Substitutions in a nanobody against a bacterial KTSC domain-containing protein

Target, a KTSC domain-containing protein: MNNYGVEMIPVRSSNVQEIGYDEENQELYVRFIKNNSLYRYNGVPIAEFYGLQNASSVGGYLNENIKKGPYAYQQLE

Starting nanobody, numbered sequentially along the chain: QVKLEESGGGSVQAGGSLRLSCAASGHISSIGVKGWFRQVPGKEREGVARIISENDRTWYADSVRDRFTISQDNAKNTVYLQMNSLKLEDTAIYYCTLLGVDLSLGPEPYRVWGQGTQVTVSS

Computed backbone of the complex, before any changes:
Amino acid sequence: MNNYGVEMIPVRSSNVQEIGYDEENQELYVRFIKNNSLYRYNGVPIAEFYGLQNASSVGGYLNENIKKGPYAYQQLE
Amino acid sequence: QVKLEESGGGSVQAGGSLRLSCAASGHISSIGVKGWFRQVPGKEREGVARIISENDRTWYADSVRDRFTISQDNAKNTVYLQMNSLKLEDTAIYYCTLLGVDLSLGPEPYRVWGQGTQVTVSS
């Protein structure tokens, strides 16, 4: 659980420590390894979360599909 | 198995317009994201436009914003890219892509790419 009540799942990545998804609110949570920062992305279809979980490069997927997508975001920590 | 087929590419003069279509065949989930990428040979591919299947929210690369419009017709399993005010730098191979998940089958997503269609802009 993060501080927002979302279960976080560890991932194998040089850039991302863990990811989480709030299905009710369609919010993606990403904890980065550098600085232990937590970001929340809004309006994310669950397909993107599953895509991120199954990606051969989690950081690559994030950059190509989430950061370059119709998702507003906020740094929470 | 889902397959994507692009059409509508070709040659056009700068300032002109083209409309790309991408028809999907097979079982298409209502949950997902459709999009267009482009690639100039020898360079990295770049995302051009994306649309969320379930709510029509869109995203555009800065280089095409206000000139290109992505849309979809979910009844026809088709996504479109209307390209206006075309510039020489828009010359590329354009690829359609679809990311989907069928929750009745489980959480495994699928991503499909089309074969690409050439767009060439000349002065």

All structures and outcomes here were computed by structure prediction, and none was tested experimentally.

Variant 1. Arginine 50 in the nanobody's CDR2 was changed to leucine. In the starting design, the first reference, it lay against target Asn65 and hydrogen-bonded to that residue and to the backbone of Asn65 and Lys68. The variant was predicted to bind far worse, and no reliable complex emerged. Leucine is shorter and uncharged, with no side-chain donors, so the loss of these polar links was the likely cause.

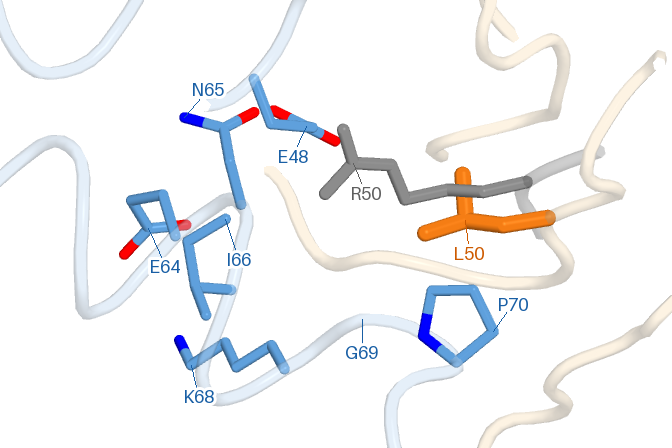
Arginine 50 to leucine near target Asn65 and Lys68, with the old side chain gray, the new one orange and target residues blue. In every panel, a dashed line is a polar contact in that particular model; the discussion ignores those that don't recur across predictions.

Variant 2. Arginine 57 in CDR2 became leucine, and valine 101 in CDR3 also became leucine. The arginine had hydrogen-bonded to the backbone of target Pro70, while the valine had rested on target Ala47 and Tyr50. Together the substitutions were predicted to be deleterious. Leu57 lay against Pro70 without a hydrogen bond, and Leu101 kept only Tyr50. The missing bond may have mattered, but the two effects could not be separated.

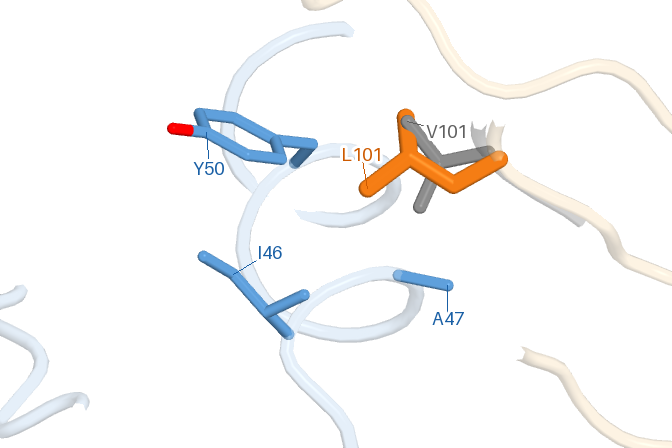
Valine 101 to leucine, with target Ile46, Ala47 and Tyr50.

Variant 3. Threonine 58, a CDR2 residue that only grazed target Pro70, was replaced by leucine. Predicted binding was much worse, and the nanobody's placement became uncertain. So faint a contact did not explain the loss. Threonine, branched at its beta carbon, may have helped shape the strand carrying nanobody Arg57 and Trp59.

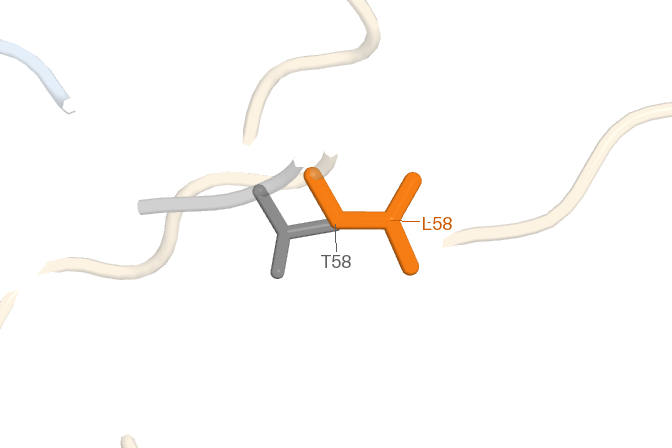
Threonine 58 to leucine, with no target residue near enough to be drawn.

Variant 4. The substitution was proline 109 to threonine, in CDR3, where the proline ring had sat against the target helix at Tyr50, Gly51 and Asn54. This variant was predicted to bind worse. Thr109 met Ala47 and Tyr50, giving up Gly51 and Asn54. Its hydroxyl probably suited this largely nonpolar patch less well than a hydrocarbon side chain.

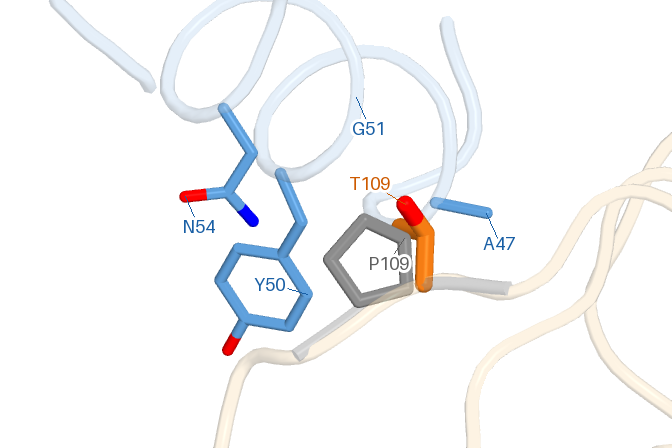
Proline 109 to threonine, beside target Ala47, Tyr50, Gly51 and Asn54.

Variant 5. Isoleucine 52 in CDR2 was changed to methionine. It had nestled among the target loop residues Pro45, Pro70 and Tyr71. The change was predicted to be strongly deleterious and left no dependable binding mode. Both residues are hydrophobic, so shape was the likely issue: a long, flexible chain may fit among these rings less well than a compact, branched one.

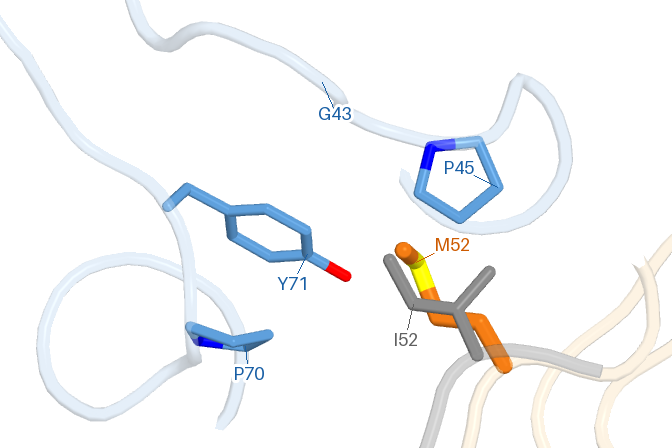
Isoleucine 52 to methionine, among target Pro45, Pro70 and Tyr71.

Variant 6. Leucine 99 in CDR3, which had leaned on target Ala47 and Glu48, became tyrosine. The nanobody was predicted to bind far worse and could not be placed with confidence. A large, rigid ring was probably too much for the space against the target helix.

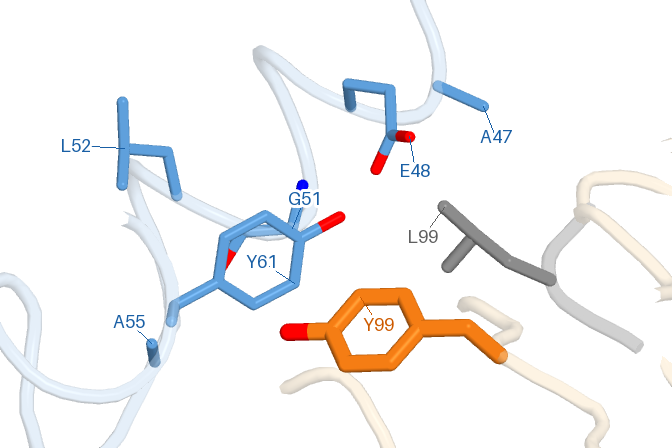
Leucine 99 to tyrosine, with target Ala47, Glu48, Gly51 and Tyr61.

Variant 7. Arginine 50 to glutamine was combined with leucine 103 to tryptophan in CDR3. The arginine had bonded to target Asn65 and the Lys68 backbone, whereas the leucine had only brushed target Ile46 and Tyr50. The pair was predicted to be highly deleterious, with no trustworthy complex. Glutamine can donate hydrogen bonds but lacks arginine's reach and charge. The bulky tryptophan could also have been responsible.

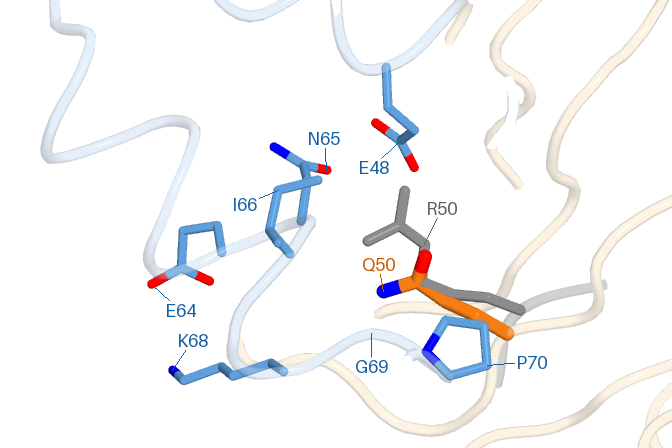
Arginine 50 to glutamine, near target Glu48, Glu64, Asn65 and Lys68.

Variant 8. Isoleucine 31 in CDR1, in marginal contact with target Ile46 and Ala47, was reduced to glycine. The substitution was predicted to be neutral, and the reference was kept. Gly31 skimmed target Pro45 and Ala47, and nanobody Val33 gained a contact with Pro45. The isoleucine side chain apparently contributed little at this edge of the interface.

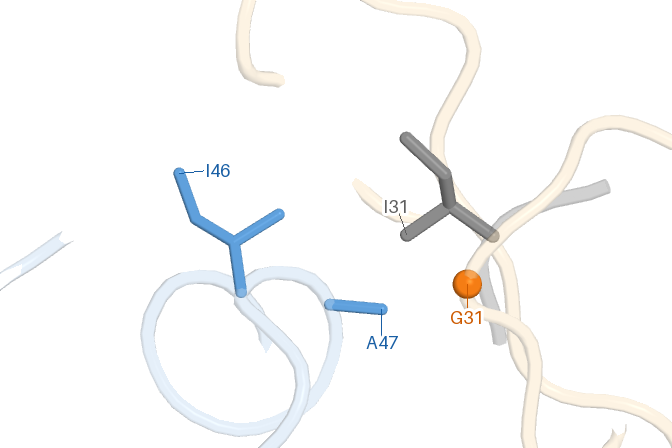
Isoleucine 31 to glycine, next to target Ile46 and Ala47.

Variant 9. Isoleucine 31 was changed to tryptophan and arginine 50 to valine. The former had lightly touched target Ile46 and Ala47, and the latter had bonded to target Asn65 and Lys68. The prediction was for worse binding. Trp31 found no stable partner, Val50 only grazed target Pro70, and nanobody Arg57 came to rest against that proline. The lost hydrogen bonds at position 50 were a plausible cause, although the tryptophan was not tested alone.

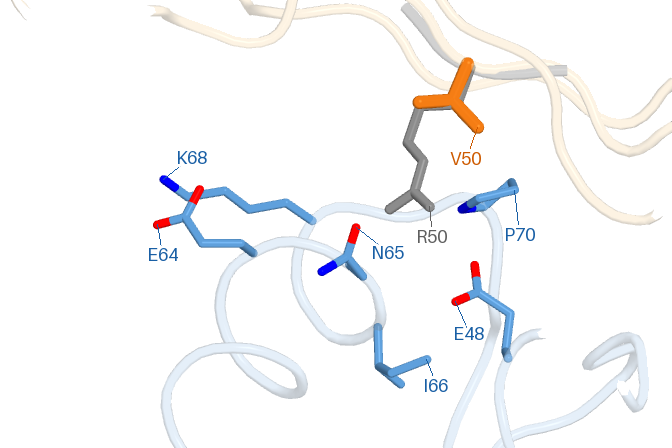
Arginine 50 to valine, with target Asn65, Lys68 and Pro70.

Variant 10. Arginine 57 to isoleucine was paired with leucine 99 to tyrosine. The original residues had bonded to the target Pro70 backbone and rested on target Ala47 and Glu48, respectively. This combination was predicted to bind far worse, with no settled orientation. Tyr99 had done the same alone in variant 6, so little could be learned about Ile57.

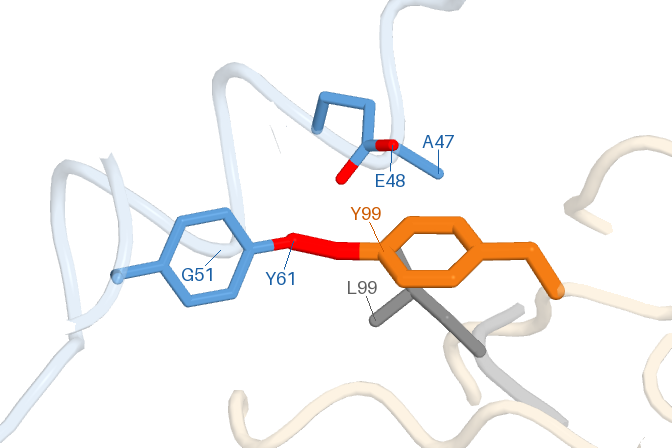
Leucine 99 to tyrosine, facing target Ala47, Glu48, Gly51 and Tyr61.

Variant 11. Glycine 32 in CDR1, which had scarcely reached target Pro45 and Ala47, was changed to alanine. The variant was predicted to bind better and became the reference. Ala32 sat against Pro45. Elsewhere, nanobody Arg111 gained a hydrogen bond to target Tyr61, and nanobody Val101 lost its contact with target Tyr50. The added methyl group probably filled a small gap beside the proline ring, and may also have stiffened CDR1.

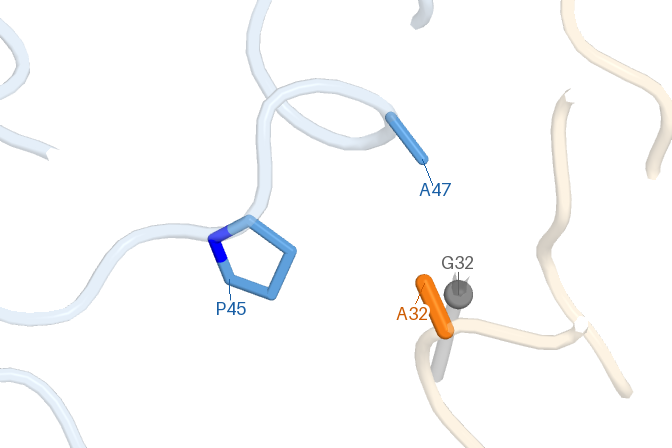
Glycine 32 to alanine, beside target Pro45 and Ala47.

Variant 12. Arginine 111 in CDR3 was replaced by leucine. In the new reference it had hydrogen-bonded to Tyr61 and Asn65 on a target helix. The substitution was predicted to be deleterious. Leu111 made no lasting target contact, and nanobody Arg50 lost a bond to the target Glu64 backbone, although Val101 regained target Tyr50. This position seemed to need a long side chain with a polar tip.

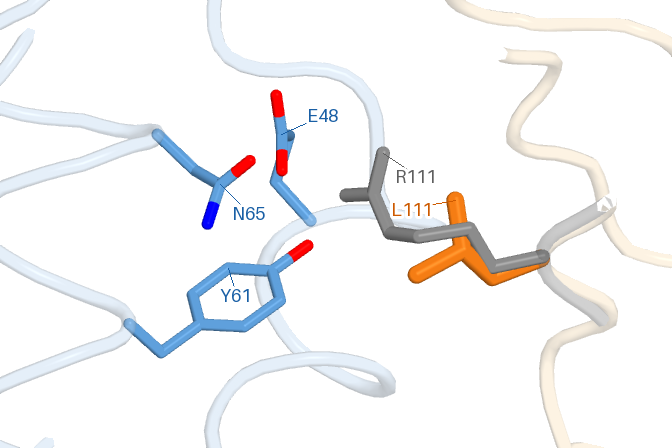
Arginine 111 to leucine, with target Glu48, Tyr61 and Asn65.

Variant 13. The same arginine 111, the partner of target Tyr61 and Asn65, was changed to serine. Relative to the reference, this variant was predicted to bind worse. Ser111 held no consistent contact with the target. Polarity alone was apparently insufficient, since serine's hydroxyl sits too close to the backbone to span the distance arginine covered.

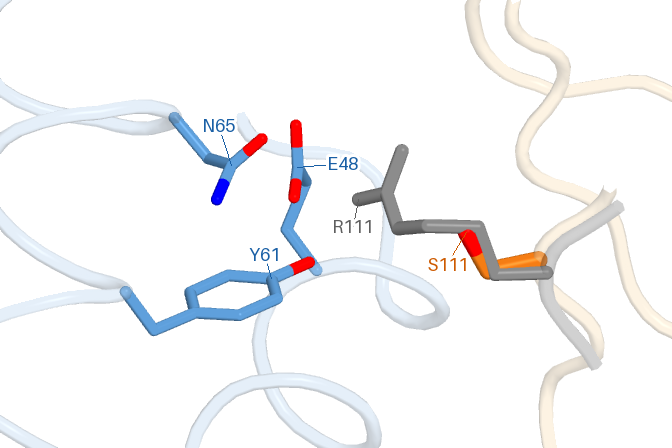
Arginine 111 to serine, with target Glu48, Tyr61 and Asn65.

Variant 14. Arginine 50 to lysine was combined with proline 109 to valine. In the reference, the arginine had formed a salt bridge with target Glu48, bonded to the Glu64 backbone, and both bonded to and lain against Asn65. The proline had covered target Tyr50 and Gly51. The pair was predicted to be beneficial, and both substitutions were carried forward. Lys50 bonded to the backbone of Glu64 and Lys68, Val109 kept the proline's partners, and nanobody Arg111 lost its bond to target Tyr61. Lysine's compact charged tip may suit those backbone carbonyls, and valine kept position 109 nonpolar, but neither could be credited separately.

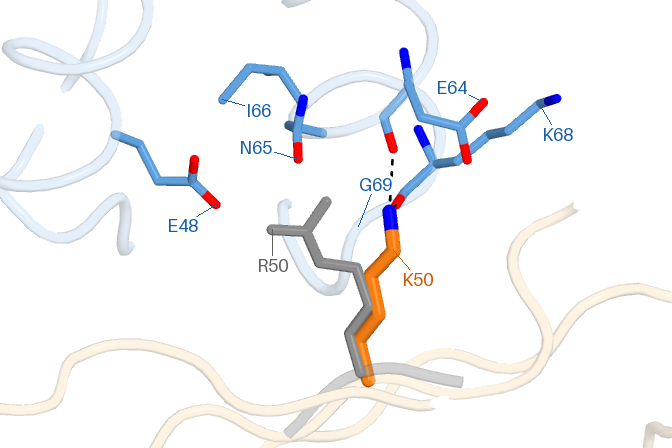
Arginine 50 to lysine, near target Glu48, Glu64, Asn65 and Lys68.

Variant 15. Valine 101, then resting on target Ala47 and Tyr50, was changed to leucine on its own. Better binding was predicted, and this variant became the reference. Leu101 touched only Tyr50, so the contacts did not explain the gain, though the longer side chain may have fitted the aromatic ring more closely. The result cast suspicion on Leu57 in variant 2, allowing for the different background.

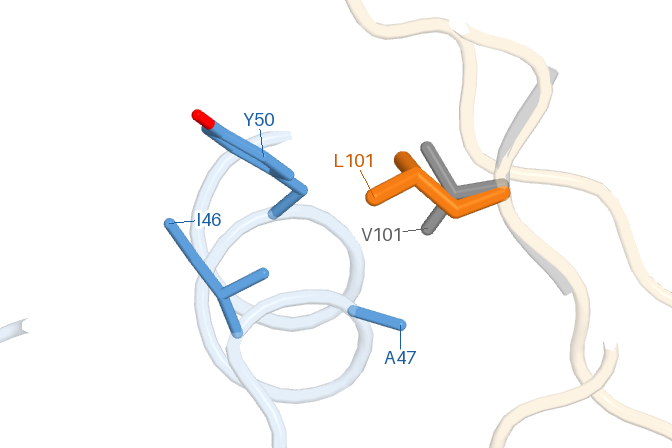
Valine 101 to leucine, beside target Ile46, Ala47 and Tyr50.

Variant 16. Tryptophan 59 in CDR2 became tyrosine, and leucine 101 became phenylalanine. The tryptophan had stretched across the target loop at Lys68, Gly69 and Pro70, and the leucine had met target Tyr50. The variant was predicted to bind much worse, and no credible arrangement was found. Tyrosine may have covered too little of the loop, or phenylalanine may have crowded the helix.

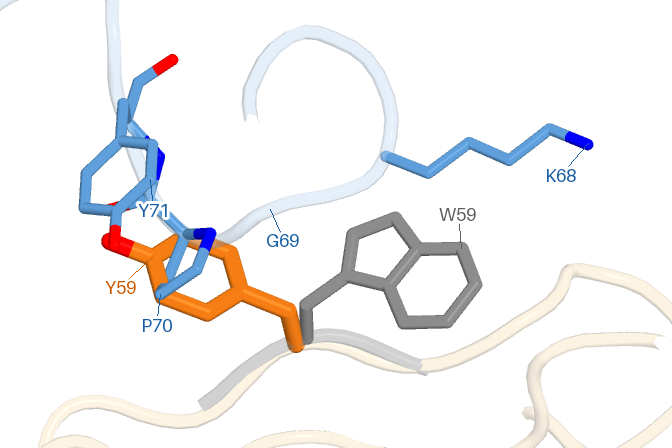
Tryptophan 59 to tyrosine, overlaid on the reference complex with target Lys68, Gly69, Pro70 and Tyr71.

Variant 17. Lysine 50 was returned to arginine, and leucine 101 was changed to isoleucine. The lysine had bonded to the backbone of target Glu64 and Lys68, and the leucine had lain on target Tyr50. The two together were predicted to be deleterious. Arg50 kept both backbone bonds and added target Asn65, while Ile101 touched target Ala47 and Tyr50. Nanobody Val33 also met target Glu48, and framework Arg45 formed a salt bridge with target Glu64. These added contacts offered no explanation for the decline.

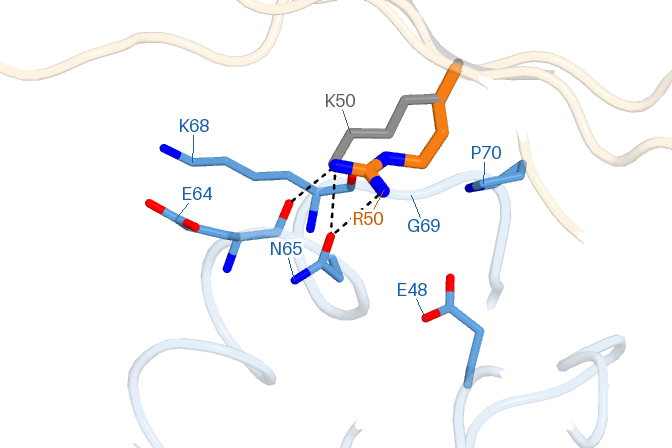
Lysine 50 to arginine, with target Glu64, Asn65 and Lys68.

Variant 18. Leucine 101, the partner of target Tyr50, was changed to isoleucine alone. Predicted binding was essentially unchanged, and leucine was retained. Ile101 touched both Ala47 and Tyr50 of the target, suggesting that either isomer could serve. This pointed to arginine as the liability in variant 17, and so to a preference for lysine at position 50 in this background.

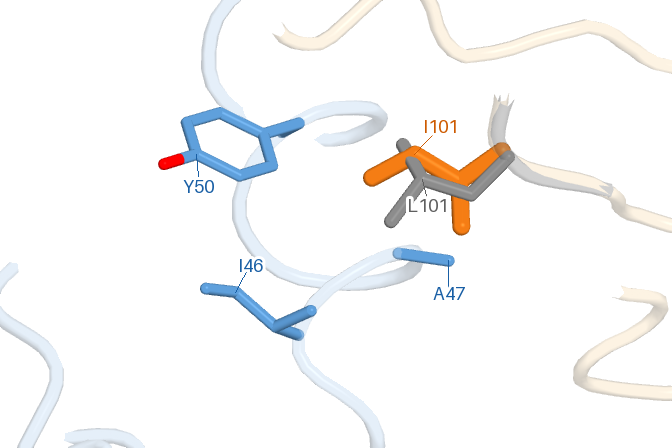
Leucine 101 to isoleucine, with target Ile46, Ala47 and Tyr50.

Variant 19. Valine 109, by then seated against target Ala47, Tyr50 and Gly51, was replaced by lysine. The substitution was predicted to be severely deleterious, leaving the complex poorly defined. A long, charged side chain probably could not be accommodated on this close, nonpolar helix face, in keeping with the milder penalty for threonine.

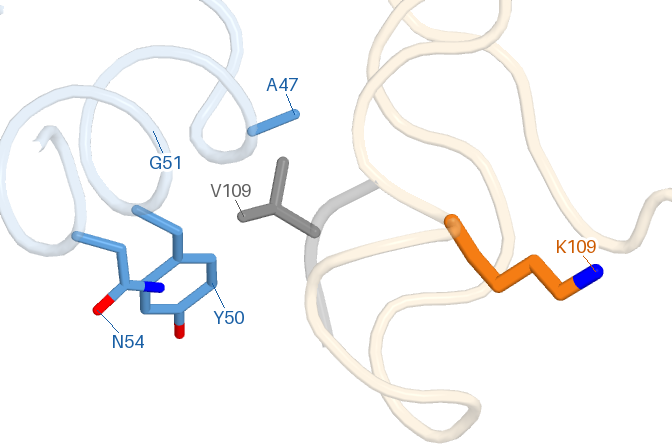
Valine 109 to lysine, overlaid on the reference complex with target Ala47, Tyr50, Gly51 and Asn54.

The best design was variant 15, which carried glycine 32 to alanine, arginine 50 to lysine, valine 101 to leucine and proline 109 to valine. It was predicted to bind far better than the starting nanobody, with a confidently modelled interface.

Final nanobody: QVKLEESGGGSVQAGGSLRLSCAASGHISSIAVKGWFRQVPGKEREGVAKIISENDRTWYADSVRDRFTISQDNAKNTVYLQMNSLKLEDTAIYYCTLLGLDLSLGPEVYRVWGQGTQVTVSS

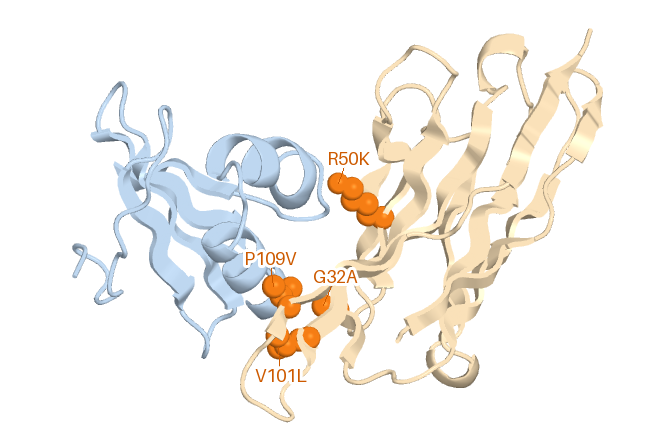
The final complex, with the target pale blue, the nanobody pale orange and the side chains that differ from the start as orange spheres.

Overall, the predictions favored modest aliphatic side chains against the target helix running through Ala47, Tyr50 and Gly51: in the nanobody, leucine at 99, leucine or isoleucine at 101, and valine or proline at 109. Against the target's loops, they favored the nanobody's branched Ile52 among Pro45, Pro70 and Tyr71, its broad Trp59 across Lys68 to Pro70, and alanine over glycine at 32.

Around target Glu64, Asn65 and Lys68, the predictions favored long, positively charged donors: lysine ahead of arginine at nanobody position 50, and arginine at 111. Nanobody Phe37, Glu54 and Pro107 also met target Glu64, Gln26 and Tyr50, respectively, but were never varied. Nanobody Arg57 and Thr58 seemed best left alone, while Ile31 was dispensable.

The predictions argued against uncharged residues at nanobody positions 50 and 111, tyrosine at 99, methionine at 52, and polar or charged residues at 109. They favored small adjustments that preserved each position's chemistry, and a greater number of contacts was no guarantee of better predicted binding.